# Reworking a Minibinder for a Four-Helix Bundle Protein

The target is a four helix bundle protein from Bacteria candidate phyla.

Target sequence: MLIKDFTDILAWQKAQSLAVSVITMLGKNDDITLKYEIIKAALSVPSAIAAGFERRSQGEFKEFLYLAKAKASEVRTLLLVAKDIQEIDQSTCDDLMSQVEDVSKLTYGFIKTFIDKDKKKKTTEAVA

Starting binder, 64 residues: SNGSSAEAQREAFEKLVRLFAKVEEALAAGNDEEAKRFLKEALIVWGKQNKLSEEEIQALVDKI

Every structure and outcome below was computed, with each mutation's effect read from a predicted complex; nothing was measured, and whether any design binds is unknown.

## Step 1: S5T/L43M

With S5T/L43M present, the binder's hold on the target was predicted to stay about the same, so the starting design remained the incumbent. On helix 1, Ser5 had hydrogen-bonded to target Glu54, and Thr5 lost that contact. On helix 2, the binder's Leu43 had packed against target Ile23 and Leu43; Met43 met Ile23 and Ile39 instead. Both side chains are nonpolar, which probably explains why the swap was tolerated.

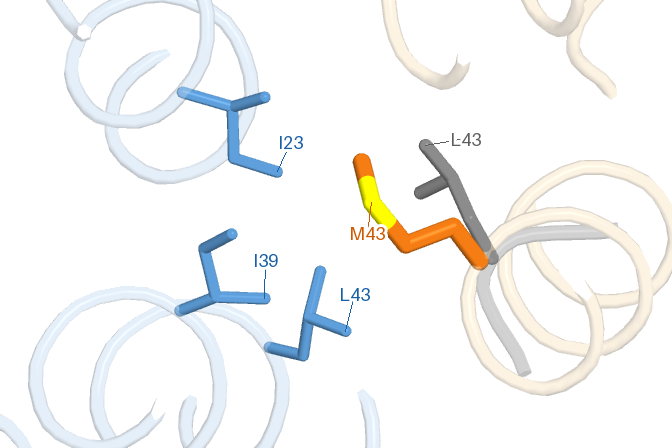
L43M beside target Ile23, Ile39 and Leu43, with the old side chain in gray, the new one in orange and the target in blue. Throughout, dashed lines are the polar contacts of just the one model drawn; some don't hold up in repeat predictions, and the text doesn't count them.

## Step 2: F20I/N50Y

F20I/N50Y yielded a binder predicted to grip the target less firmly than the incumbent, which stayed in place. Phe20, on helix 1, had packed on target Tyr36, Lys40 and Leu43, and its backbone had hydrogen-bonded to Tyr36. Ile20 kept only Lys40. At the end of helix 2, Asn50 had hydrogen-bonded to target Trp12. Tyr50 gave that up but packed more widely, on Phe6, Trp12, Ser47 and Ala50. The loss at position 20 may have mattered more, perhaps because isoleucine has no aromatic ring, but the pair was not separated.

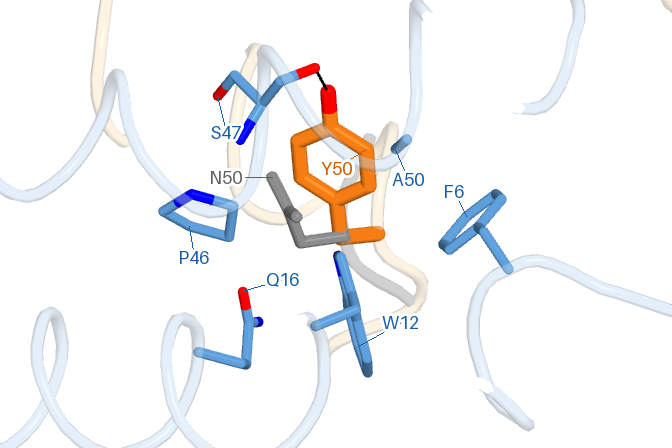
N50Y among target Phe6, Trp12, Ser47 and Ala50.

## Step 3: F20M/L39Y

F20M/L39Y was computed to be strongly affinity-reducing, and the incumbent stood. Met20, like Ile20 before it, touched only target Lys40. On helix 2, Leu39 had packed on target Tyr36 and Ile39; Tyr39 kept both, added Lys40 and hydrogen-bonded to the backbone of Tyr36. The contacts at position 39 therefore don't explain the drop. The thinner contact at position 20 might, though this step can't prove it.

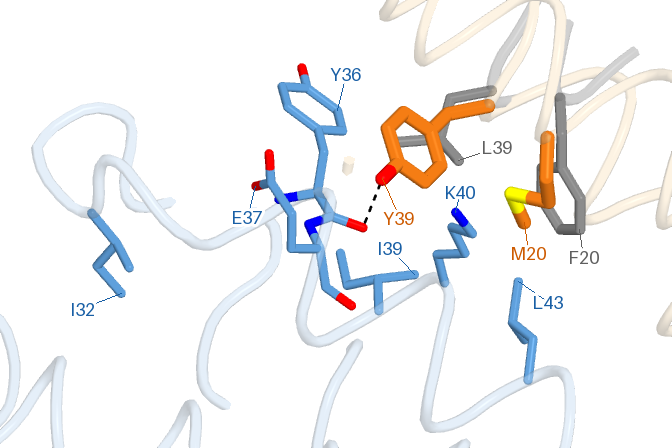
L39Y and F20M near target Tyr36, Ile39, Lys40 and Leu43.

## Step 4: W46F/K51R

Under W46F/K51R, the interface was predicted to become stronger, and this design became the new incumbent. Trp46, on helix 2, had packed on target Gln16, Ala19, Leu43 and Pro46, with hydrogen bonds to Ser47 and the backbone of Leu43. Phe46 kept only Leu43 and Pro46. In the loop that follows, Arg51 preserved Lys51's salt bridge with target Asp5 and its packing on Phe6, as expected when one positive charge replaces another. The contact list doesn't explain the gain, since Phe46 touched less than Trp46 had.

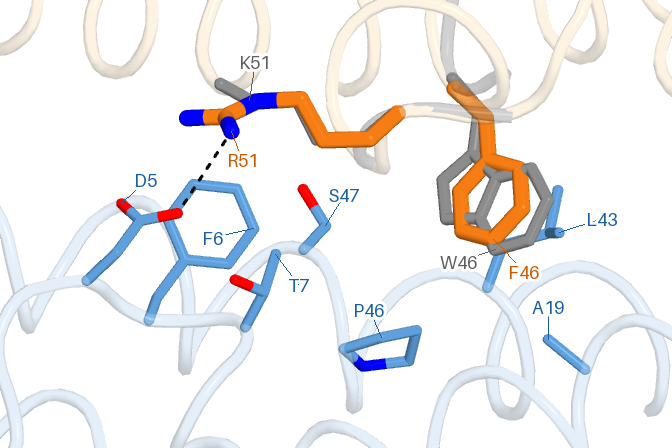
W46F and K51R near target Asp5, Phe6, Leu43 and Pro46.

## Step 5: S5P/F20Y

With S5P/F20Y present, the binder's hold was predicted to loosen, and the incumbent was kept. Pro5 grazed target Glu54 just as Ser5 had. Tyr20 still packed on target Lys40 and Leu43 but lost Tyr36, along with the backbone hydrogen bond there. Nearby, the binder's Val23 and Glu24 also came away from Tyr36. Tyrosine keeps the ring but adds a polar hydroxyl, which may suit this spot less well.

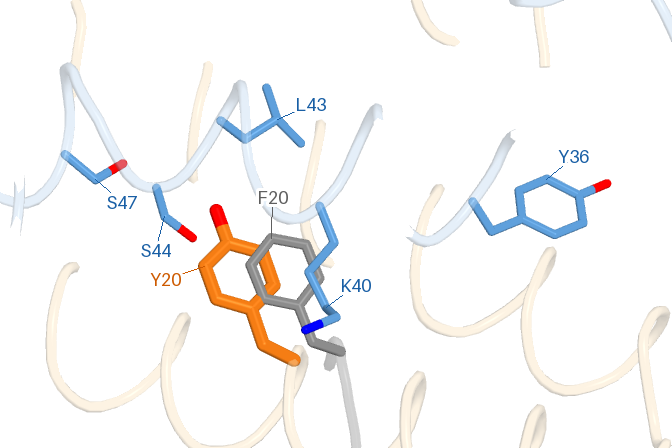
F20Y beside target Tyr36, Lys40 and Leu43.

## Step 6: F20Y/K63A

F20Y/K63A yielded a binder predicted to grip the target far less firmly than the incumbent, which remained. Tyr20 behaved as in the previous step. On helix 3, Lys63 had packed on target Ile23 and Thr24; Ala63 lost both, keeping only the backbone-to-backbone hydrogen bond with Lys28. Alanine is probably too short to cover those residues. The drop was larger than with S5P/F20Y, which hints that the lysine side chain matters.

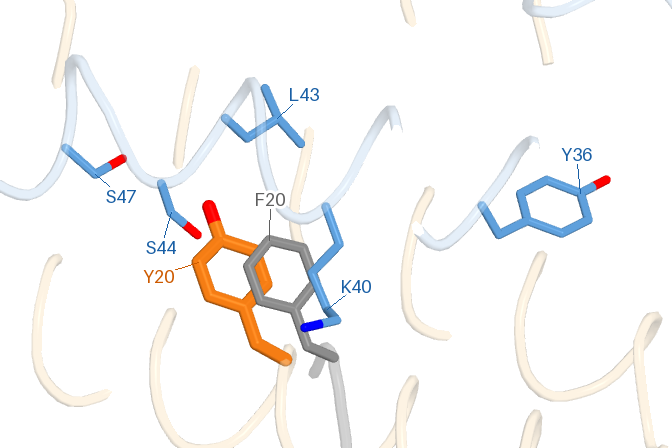
F20Y, seen again with target Tyr36, Lys40 and Leu43.

## Step 7: Q49N/N50F/K63Y

Q49N/N50F/K63Y was modelled as strongly affinity-reducing, so the incumbent held its place. Gln49, on helix 2, had hydrogen-bonded to target Ser47, both side chain and backbone; the shorter Asn49 only brushed Phe6. Phe50 lost Asn50's hydrogen bond to target Trp12 while packing on Phe6, Ser47 and Ala50. Tyr63 kept Lys63's contacts and added packing on Lys28. The lost polar contacts at 49 and 50 are the likelier cause, since phenylalanine's side chain can't hydrogen-bond as asparagine's does.

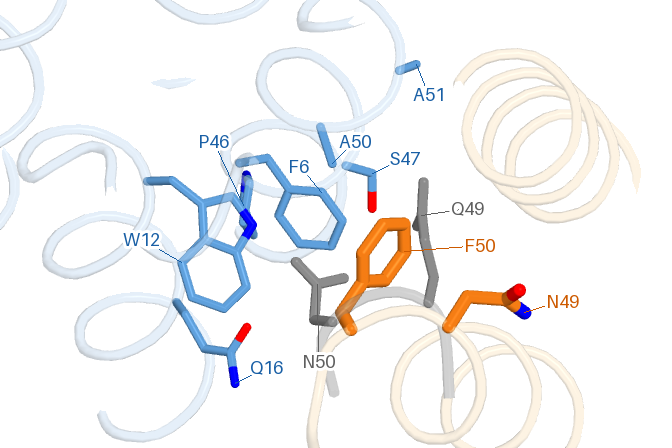
N50F and Q49N near target Phe6, Trp12, Ser47 and Ala50.

## Step 8: F13T/V23I/L52Q

Under F13T/V23I/L52Q, the interface was predicted to become far stronger, and this design became the incumbent. On helix 1, Phe13 had packed on target Ser47, Ala51 and Phe64; Thr13 merely grazed Ala51. Ile23 stayed on target Tyr36, and Gln52, in the loop, sat as lightly near Gln16 as Leu52 had. Elsewhere, Ser5 now packed on target Glu54, Gln9 on Ala51 and Ala35 on Tyr36, while Phe20 left Tyr36. The smaller threonine may have let helix 1 settle differently, but the three mutations were never separated.

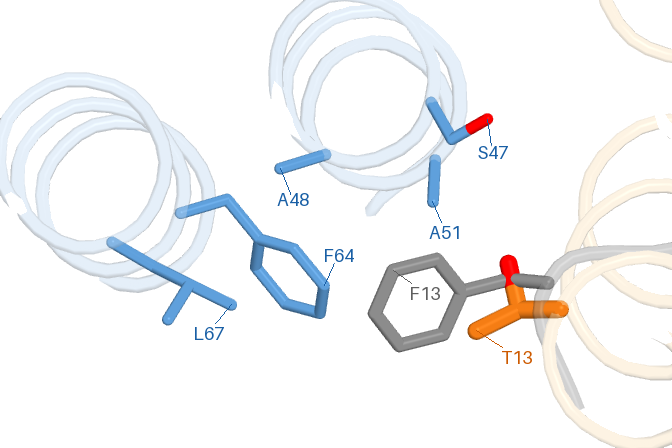
F13T near target Ser47, Ala51 and Phe64.

## Step 9: N50V/I64N

With N50V/I64N present, the binder's hold was predicted to loosen greatly, and the incumbent stayed. Asn50 had by now hydrogen-bonded to both Trp12 and Ser47 on the target, while Ile64, at the binder's end, packed on Gly27. The model could no longer place the variant reliably. Valine's side chain can't form hydrogen bonds, which may be part of the reason.

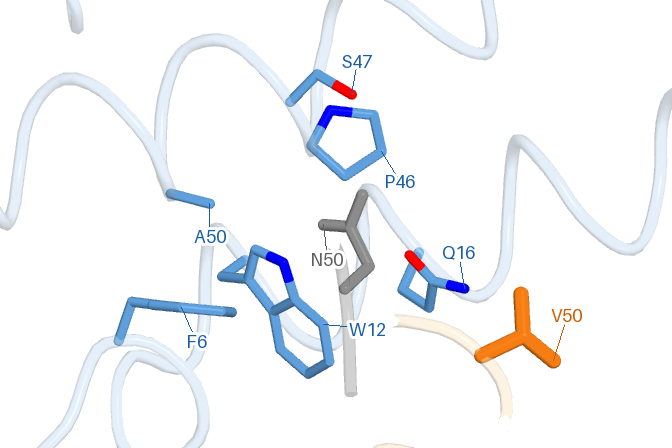
N50V, laid onto the earlier design's pose, near target Trp12, Gln16, Pro46 and Ser47.

## Step 10: A6S/A35K/Q49K

A6S/A35K/Q49K yielded a binder predicted to grip the target far less firmly than the incumbent, which was retained. The whole pose shifted. Ser6 lost Ala6's packing on target Glu54, and Lys49 lost Gln49's hydrogen bond to Ser47. Lys35 left target Tyr36 for a salt bridge with Asp84, but sat near Lys83, whose like charge would be expected to repel it.

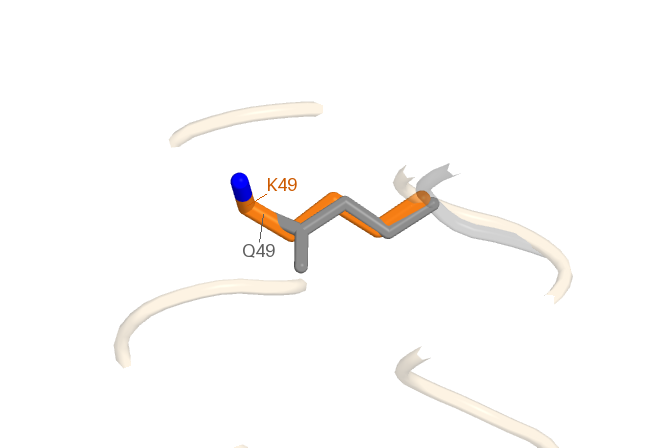
Q49K, with the old binder laid onto the new pose; no target residue is close enough to be drawn.

## Step 11: N50W/R51T/D62E

N50W/R51T/D62E was predicted to be strongly affinity-reducing, leaving the incumbent unchanged. Trp50 still packed on target Trp12 and Gln16 but lost both hydrogen bonds. Thr51 touched nothing on the target, whereas Arg51 had paired with Asp5 and packed on Phe6 and Thr7. Glu62, on helix 3, kept its backbone hydrogen bond to Lys28. Threonine carries no charge to pair with Asp5, a likely contributor.

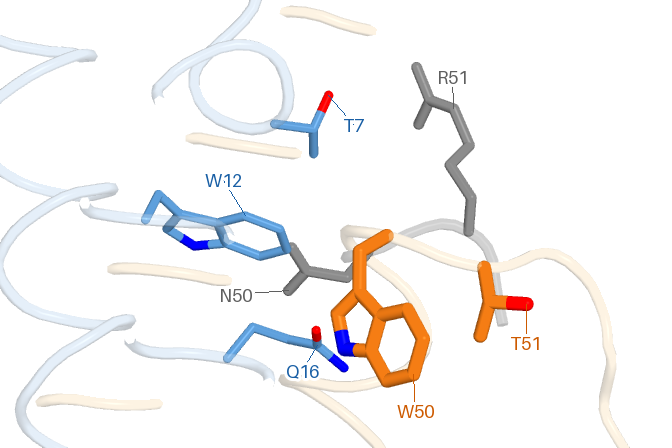
N50W and R51T, with the old binder laid onto the new pose, near target Thr7, Trp12 and Gln16.

## Step 12: I23L/E24Y/L60E

Under I23L/E24Y/L60E, the interface was predicted to become far weaker, and the incumbent stayed. Ile23 had packed on target Tyr36, Glu24 had grazed Lys40, and Leu60, on helix 3, had packed on Val20 and Ile23. No reliable placement emerged for the variant. A charged glutamate against nonpolar Val20 and Ile23 is a plausible culprit, though not an isolated one.

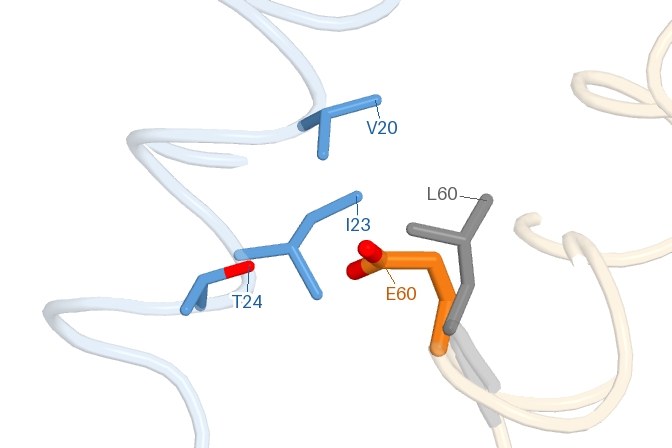
L60E, laid onto the earlier design's pose, near target Val20, Ile23 and Thr24.

## Step 13: A6E/Q9F/Q49K

With A6E/Q9F/Q49K present, the binder's hold was predicted to loosen greatly, so the incumbent remained. Ala6 and Gln9 had packed on target Glu54, with Gln9 also covering Ala50 and Ala51, and Gln49 had bonded to Ser47. The predicted placement was again unreliable. Glu6 would bring a negative charge towards Glu54, a likely source of repulsion.

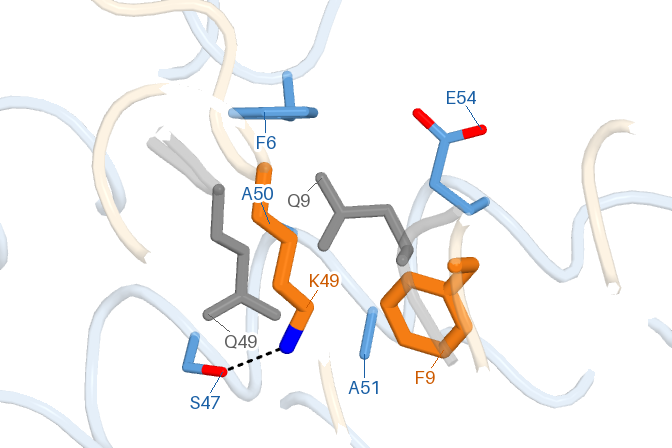
Q9F and Q49K near target Phe6, Ser47, Ala50, Ala51 and Glu54.

## Step 14: L27K/N50K

L27K/N50K yielded a binder predicted to grip the target far less firmly than the incumbent, which was kept. Leu27, near the end of helix 1, had packed on target Tyr36, and Asn50 had held Trp12 and Ser47. The model lost confidence in where the variant sits. Lysine puts a charge where each site had an uncharged side chain, which may be what hurt.

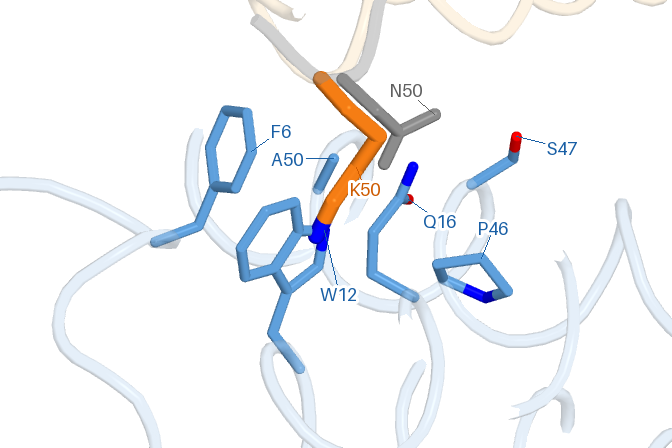
N50K, laid onto the earlier design's pose, near target Trp12, Gln16, Pro46 and Ser47.

## Step 15: Q9M/A35Y/K36R

Q9M/A35Y/K36R was computed to be strongly affinity-reducing, and the incumbent stood. Met9 exchanged target Ala51 for Phe6 while keeping Ala50 and Glu54. Tyr35 still packed on Tyr36. Arg36 gained a salt bridge with Asp30 but came close to target Lys35, a like charge. Ser5 and Ile64 lost their contacts. These modest changes don't readily explain so large a drop.

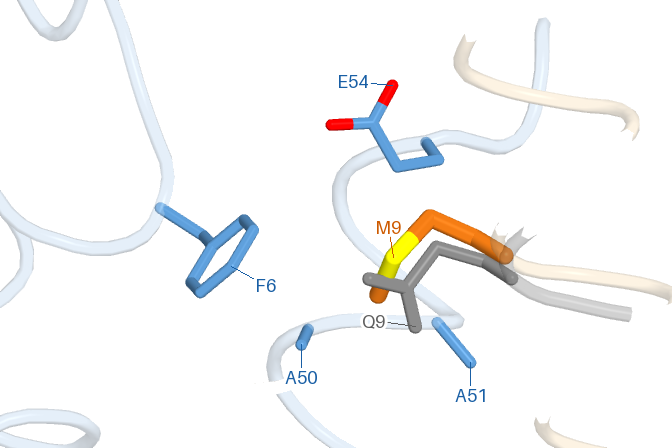
Q9M near target Phe6, Ala50, Ala51 and Glu54.

## Step 16: F20L/D32R/L39V

Under F20L/D32R/L39V, the interface was predicted to become far weaker, and the incumbent was kept. Leu20 held target Lys40 and Leu43 and added Ser44. Arg32, at the start of helix 2, hydrogen-bonded to the backbone of Thr33. Val39 only skimmed Tyr36 and Ile39, probably because it is smaller than leucine. The pose shifted, and Ser5 and Ala6 lost Glu54.

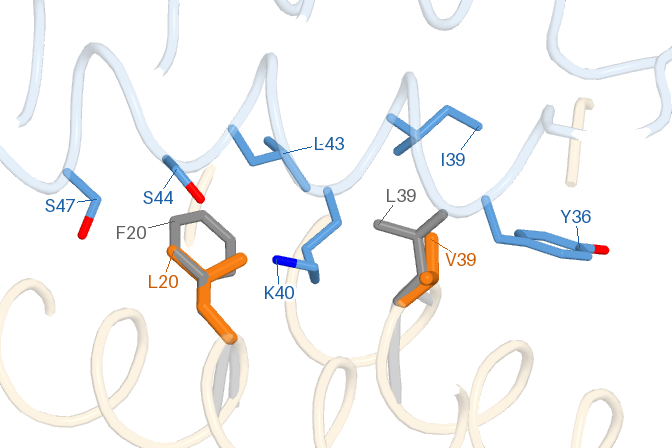
F20L and L39V, with the old binder laid onto the new pose, near target Tyr36, Ile39, Lys40 and Leu43.

## The final design

The best design overall came from step 8. It carries F13T/V23I/W46F/K51R/L52Q and is predicted to bind far more strongly than the starting binder.

Final binder: SNGSSAEAQREATEKLVRLFAKIEEALAAGNDEEAKRFLKEALIVFGKQNRQSEEEIQALVDKI

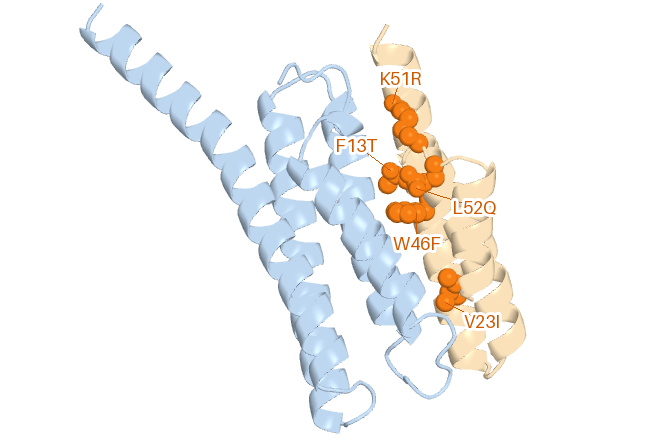
The whole final complex, target in pale blue and binder in pale orange, with side chains that differ from the start as orange spheres.

## What this target wants from a binder

The predictions favor a nonpolar surface around target Tyr36, Ile39 and Leu43: phenylalanine at 20, isoleucine at 23, and leucine at 27 and 39. Every replacement tried at 20 came out weaker, though always alongside another mutation. Position 43 looks more forgiving, accepting leucine or methionine. Phenylalanine at 46 and threonine at 13 arrived in improved designs, but neither was tested alone.

The end of helix 2 needs polar precision. Asparagine at 50 serves Trp12 and Ser47, and glutamine at 49 serves Ser47; no substitute at either matched them, again only in combinations. Position 51 favors a positive charge facing Asp5.

On helix 3, leucine at 60 suits Val20 and Ile23, and lysine at 63 covers Ile23 and Thr24. Near Glu54, small or uncharged side chains at 5, 6 and 9 look safest.

What to avoid, on these predictions, is charge on the nonpolar patches, negative charge near Glu54, and trading the hydrogen bonds at 49 and 50 for bulk.